Interviewer: The target is a condensation domain-containing protein from Alcaligenaceae, possibly just one domain of it: LVAHCASGAQGVTPSDFPLAGLDRASLAALPIGAPVSQWEDIYPVTPMQAGMLFHSAWAQTEGEADEPAYVNQLCVDVQGLDEARFEAAWAAALARHAVLRTGFVQGAGAPLQWVAREVAAPFERRELPGADAAQLRALARQARQGGFDLSRPPLMRLLLVRTGADRHHFIWTHH

The starting design is a 68-residue minibinder: LLLLFLEQLYGAALEEAEVERTRDGDITTTTFRFPEDDGDTLVIVVTQDKKDPNHLKLRIYTIPPDDQ

How does it sit?

Designer: The structures and binding outcomes here all come from prediction, not measurement. Residues we name above 68 are the target's, and the rest are the binder's. The binder's fourth strand pairs with a target strand, N54, L56, L58 and I60 making backbone hydrogen bonds to C75, D77 and Q79. Its first helix lies against a hydrophobic patch that includes L74, V76, F86 and W90.

Interviewer: The first trial is K57Y/L58S. K57 grazes D77, while L58 rests on V76 and V78.

Designer: Binding is predicted to weaken sharply, and no reliable pose emerges. Serine probably leaves those valines poorly covered, though the tyrosine may share the blame.

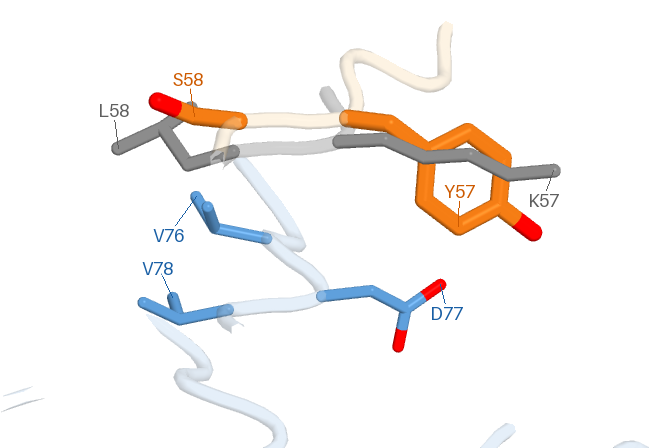
K57Y/L58S overlaid on the earlier pose near V76, D77 and V78, with old side chains gray, new ones orange and target residues blue. Throughout, dashed lines are the polar contacts of just the one model drawn; only those that persist from model to model count as bonds in the text.

Interviewer: What about F5I/Y10N? F5 touches L74, V76, F86, W90, F170 and W172. Y10 hydrogen-bonds to the G80 and D82 backbone and lies against L81, R85 and F86.

Designer: Predicted binding is essentially unchanged. Yet I5 has no lasting contact, N10 only brushes R85, and L1 leaves W172. The contacts don't explain this tolerance.

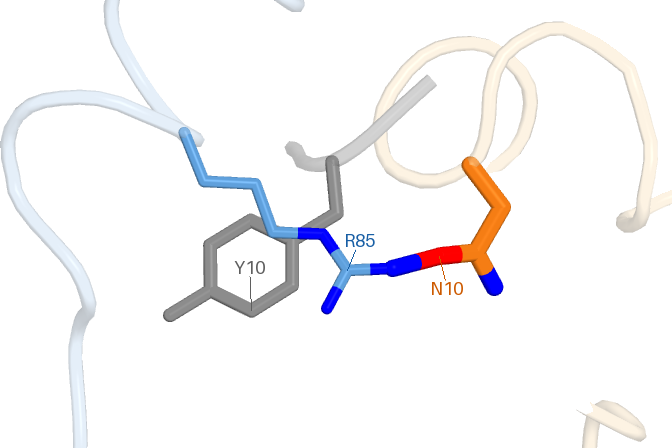
Y10N near R85, with the old binder overlaid on the new pose.

Interviewer: Take F5I/Q8A/L9A/L58V. Besides the F5 and L58 contacts, Q8 meets W90 and A93, and L9 meets F86.

Designer: The calculation is indifferent. I5 keeps L74 and W172, A8 keeps W90, and A9 makes only glancing contact. V58 preserves both the valine packing and the backbone bonds to D77 and Q79, suggesting that a smaller hydrophobe suffices there.

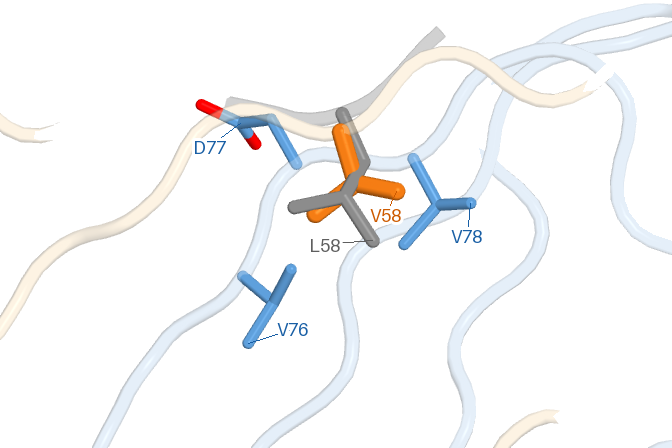
L58V beside V76, D77 and V78.

Interviewer: And F5L/L9F/E36F/K57D? F5 and L9 share F86, K57 skims D77, and E36 forms a salt bridge with R85.

Designer: That is disfavored by the calculation. F9 reaches V78, L81 and F86, but L5 retains only L74, the salt bridge goes, and Y10 loses its bonds to G80 and D82. The phenylalanine may crowd Y10.

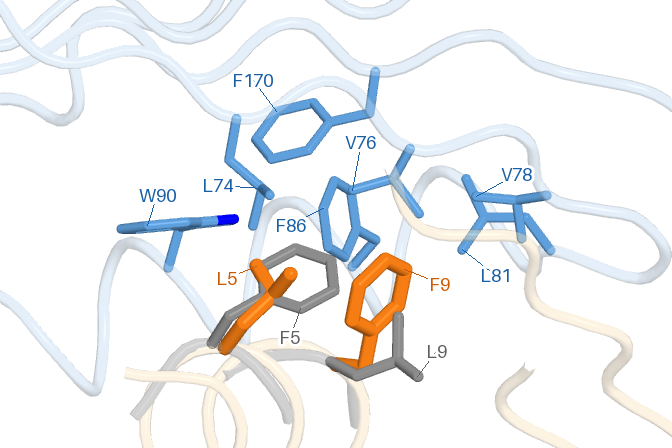
F5L/L9F among L74, V76, V78, L81, F86, W90 and F170.

Interviewer: Next comes Q8L/K57Y/R59S/I60N. Q8 touches W90 and A93, K57 and R59 graze the target strand, and I60 covers V78, G80 and L81.

Designer: It is strongly disfavored by the calculation. L8 keeps the same partners, Y57 leans on D77, and S59 still skims Q79. N60, however, loses the packing and the backbone bond to Q79, and Y10's bonds to G80 and D82 vanish. A polar residue at 60 plausibly loosens this end of the interface.

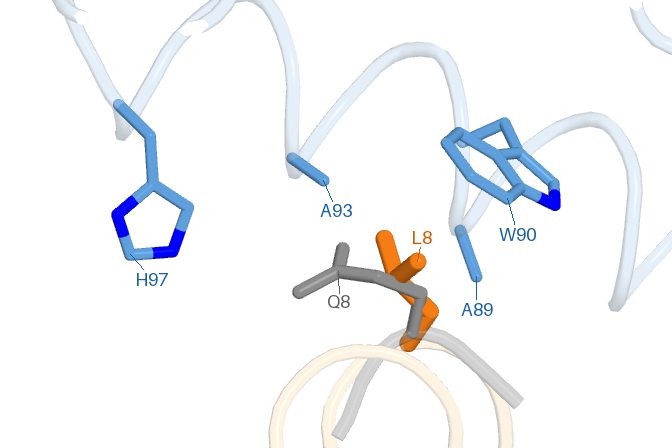
Q8L with A89, W90, A93 and H97.

Interviewer: How does L9K/L58E fare, replacing leucines that touch F86 and the V76 and V78 pair?

Designer: It is predicted to weaken binding greatly, leaving no dependable pose. Both swaps bring charge to hydrophobic surfaces, where shedding water is costly, so either could be responsible.

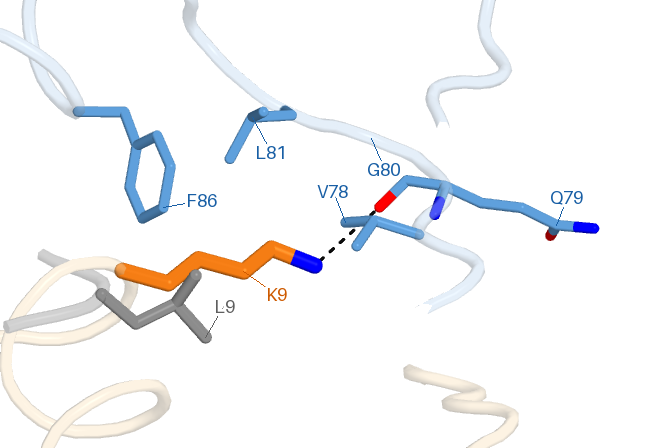
L9K near V78, Q79, G80, L81 and F86.

Interviewer: Consider L9G/Y10S/H55K/R59S. L9 touches F86, Y10 holds the loop around G80, H55 lies on C75 and hydrogen-bonds to D77, and R59 brushes Q79.

Designer: The calculation heavily disfavors it and cannot place the binder with confidence. Glycine may destabilize the helix while several packing side chains disappear, but no swap is isolated.

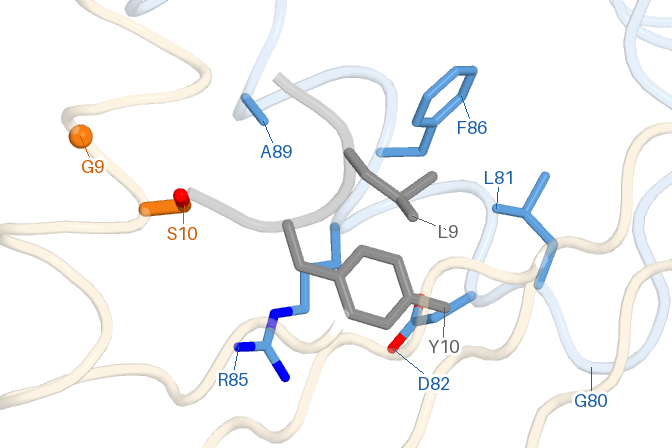
L9G/Y10S overlaid on the earlier pose near G80, L81, D82, R85, F86 and A89.

Interviewer: What of L1Y/F5A/K57Y/L58D? L1 touches W172 and H174, F5 fills the hydrophobic patch, and K57 and L58 lie along the target strand.

Designer: Again, much weaker binding is predicted, with no trustworthy pose. Alanine removes the ring from the patch, and aspartate puts charge against V76 and V78. Every polar swap at 58 has fared badly, though always in company.

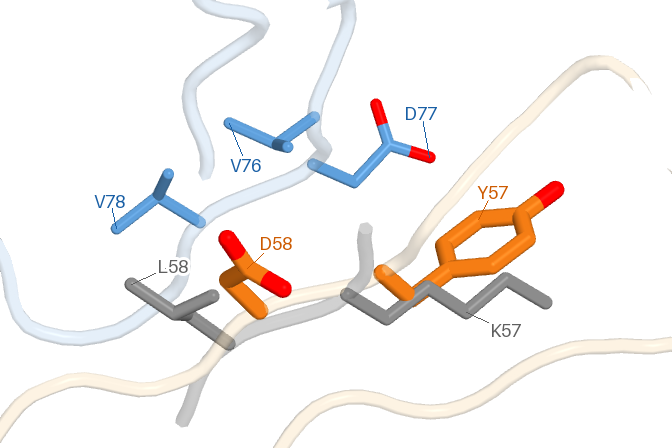
K57Y/L58D beside V76, D77 and V78.

Interviewer: Then F5L/E36D/L58Y/I60N, changing the patch contact, the R85 salt bridge and both residues on V78?

Designer: The calculation disfavors this by a wide margin. L5 holds only F86 and W90, and the shorter D36 loses R85. Y58 keeps its backbone bonds but loses V76, while N60 again lets go of the strand. Lost hydrophobic cover is a likely cause.

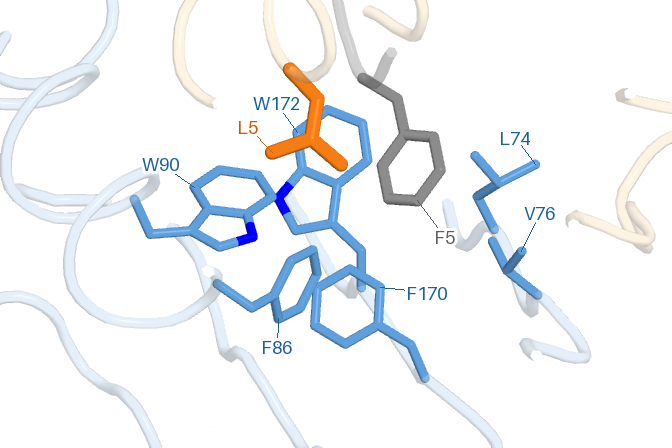
F5L among L74, V76, F86, W90, F170 and W172.

Interviewer: How about E7A/Q8D/E36L/L58I? E7 has no regular partner, Q8 meets W90 and A93, E36 pairs with R85, and L58 covers the valines.

Designer: It is predicted to weaken binding. I58 keeps leucine's contacts, but D8 and L36 have no stable partners, and F5 slips off V76, F170 and W172. I suspect those losses more than the isoleucine.

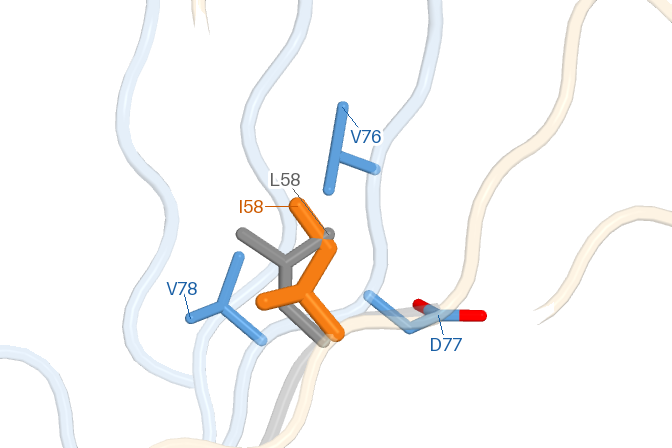
L58I beside V76, D77 and V78.

Interviewer: And L4M/Q8A/H55W/L56V? L4 grazes W172, Q8 touches W90 and A93, H55 sits on C75 and D77, and L56 on L74 and V76.

Designer: Predicted binding holds level, so the starting design remains the current lead. W55 reaches A133, L136, R137 and H169, and D52 gains a salt bridge to R137. V56 keeps its backbone bonds but loses its packing, and Y10 loses contacts too. Gains and losses may cancel.

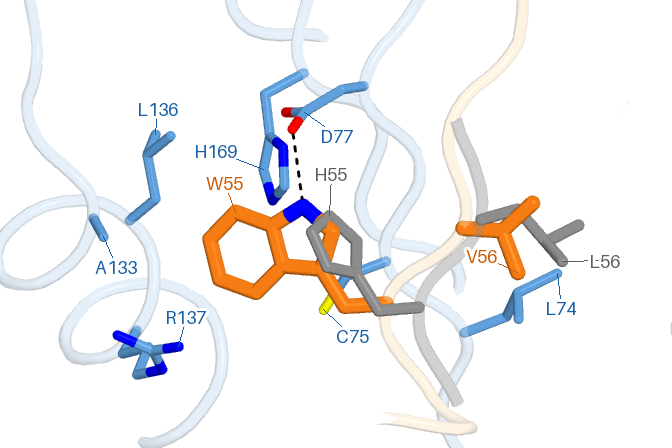
H55W/L56V with L74, C75, D77, A133, L136, R137 and H169.

Interviewer: Now L2F/F5I/L9A/H55Y. L2 has no consistent contact, F5 occupies the patch, L9 touches F86, and H55 lies on C75 and D77.

Designer: This is predicted to strengthen binding and becomes the current lead. F2 takes over L74, V76, F86 and F170, while I5 lies on F86, A89 and W90. A9 meets R85, and Y55 packs against C75 and D77 without the hydrogen bond. F5I/L9A appeared earlier in a neutral trial, so the relocated aromatic ring is an appealing explanation, though Y55 may contribute.

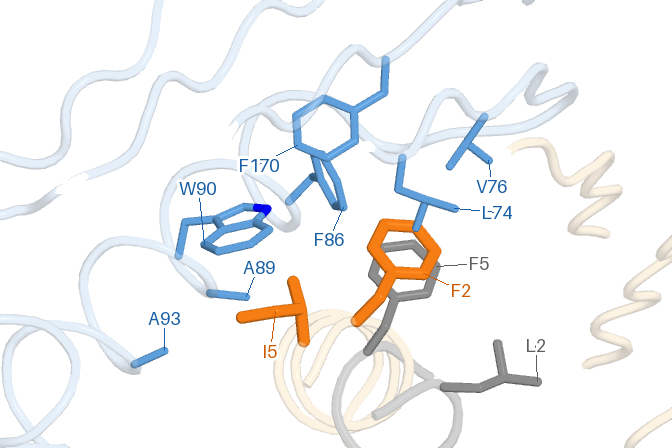
L2F/F5I near L74, V76, F86, A89, W90, A93 and F170, with the old binder overlaid on the new pose.

Interviewer: On that design, what does E7A/L58V do? E7 still lacks a partner, and L58 still covers V76 and V78.

Designer: The pair is favored by the calculation, and both swaps join the current lead. A7 stays off the target and V58 keeps leucine's contacts. F2 gains W172, I5 trades F86 for A93, and Y10 regains its bond to G80. Valine suits strands and alanine suits helices, which may help the fit, but neither has been favored outside this pairing.

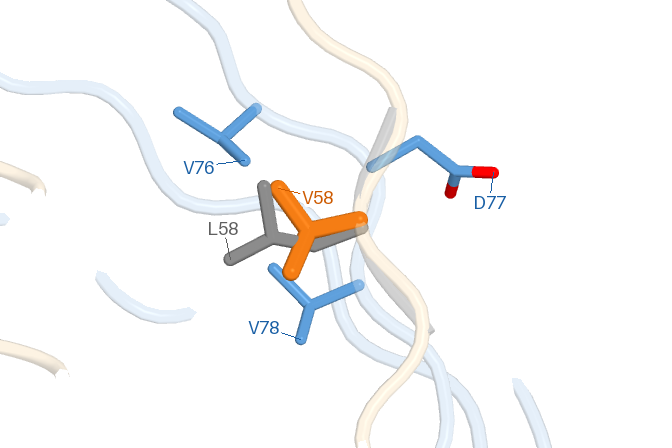
L58V against V76, D77 and V78.

Interviewer: What about A13K/K57R? A13 sits in a loop without target contact, and K57 skims D77.

Designer: The prediction hardly moves, so neither is kept. K13 finds no partner and R57 skims D77 as before, suggesting that both are peripheral.

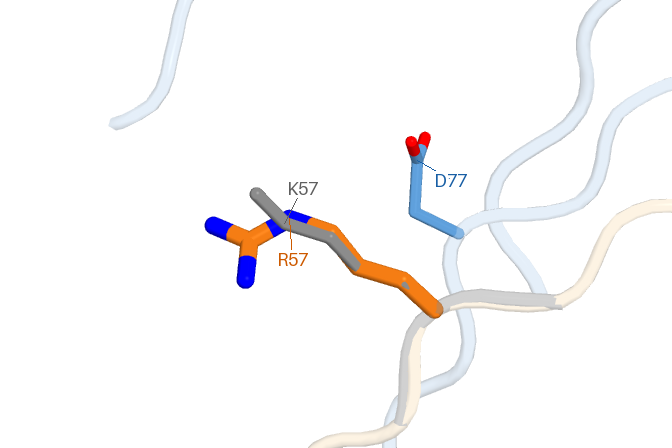
K57R beside D77.

Interviewer: Take L6R/Y10H/L56M/I60V. L6 touches F86, Y10 bonds to G80 and D82, L56 covers L74 and V76, and I60 covers G80 and L81.

Designer: Binding is predicted to weaken substantially. M56 preserves leucine's contacts, but R6 leaves F86, H10 loses the hydrogen bonds, and V60 keeps only its backbone bond. The damage probably lies around F86 and the neighboring loop.

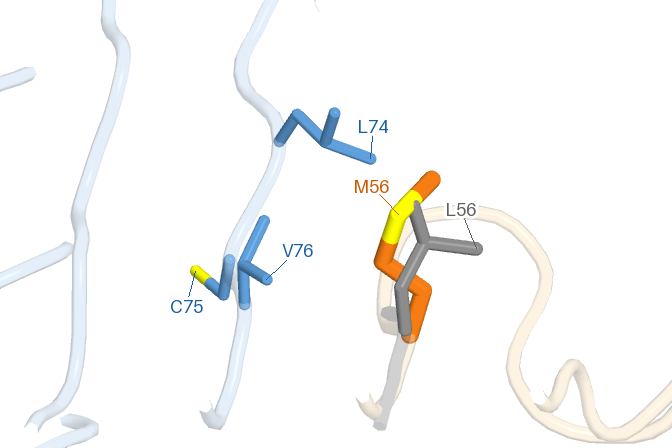
L56M with L74, C75 and V76.

Interviewer: And F2A/Y10T/N54L/L56Y? F2 fills the patch, Y10 holds the loop, and N54 and L56 pair with the target strand.

Designer: The calculation strongly disfavors it, and the pose shifts. L54 and Y56 maintain the pairing, but A2 loses the patch, T10 only brushes R85, and L1 comes off L100 and W172. Without F2's ring, the helix probably lacks its anchor.

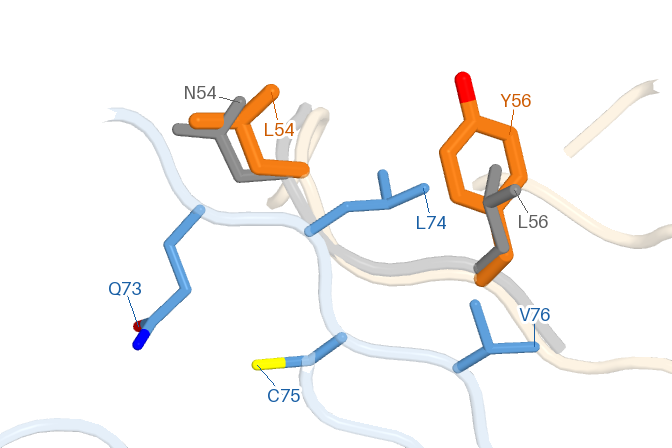
N54L/L56Y along Q73, L74, C75 and V76.

Interviewer: What happens with Y10V/L14E? Y10 bonds to G80 and D82, while L14 has no lasting contact.

Designer: It is predicted to weaken binding. E14 stays off the target, and V10 merely grazes R85, having no hydroxyl to bond with the loop. Tyrosine seems useful in this design, although the start tolerated Y10N alongside F5I, and L14E could affect the binder itself.

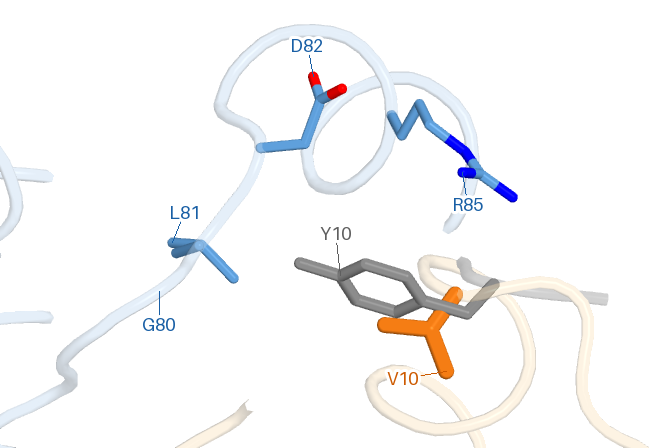
Y10V near G80, L81, D82 and R85.

Interviewer: Which design is best overall?

Designer: The one carrying L2F/F5I/E7A/L9A/H55Y/L58V. It has a confidently modelled interface and is predicted to bind far more strongly than the start: LFLLILAQAYGAALEEAEVERTRDGDITTTTFRFPEDDGDTLVIVVTQDKKDPNYLKVRIYTIPPDDQ

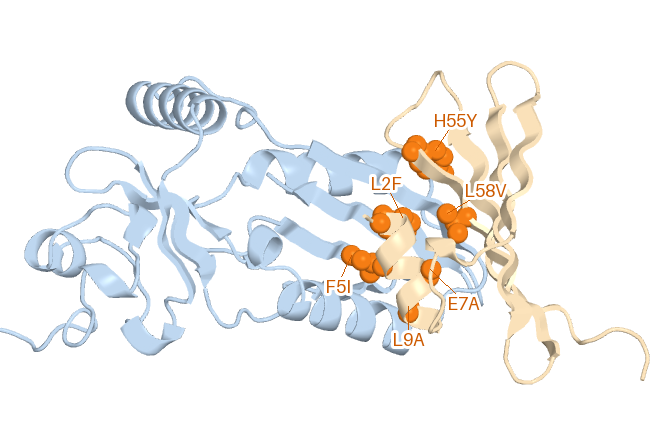
The whole final complex, with the target pale blue, the binder pale orange and side chains that differ from the start as orange spheres.

Interviewer: So what does this target want from a binder?

Designer: The predictions favor a paired strand beside a hydrophobic helix face. The strand bonds through its backbone to C75, D77 and Q79, with leucine at 56, a compact hydrophobe such as valine at 58, and isoleucine at 60 covering the nonpolar surface from L74 to L81. Position 55 accommodates an aromatic ring.

On the helix, they favor phenylalanine at 2, reaching L74, V76, F86, F170 and W172, supported by aliphatic side chains at 1, 5 and 6. Alanine suffices at 9, and tyrosine at 10 bonds to the G80 and D82 backbone.

Though the evidence comes from combined swaps, the predictions argue against polar residues at 58 or 60, charge at 6 or 9, tyrosine at 57 or 58, and stripping the aromatic anchor from the patch.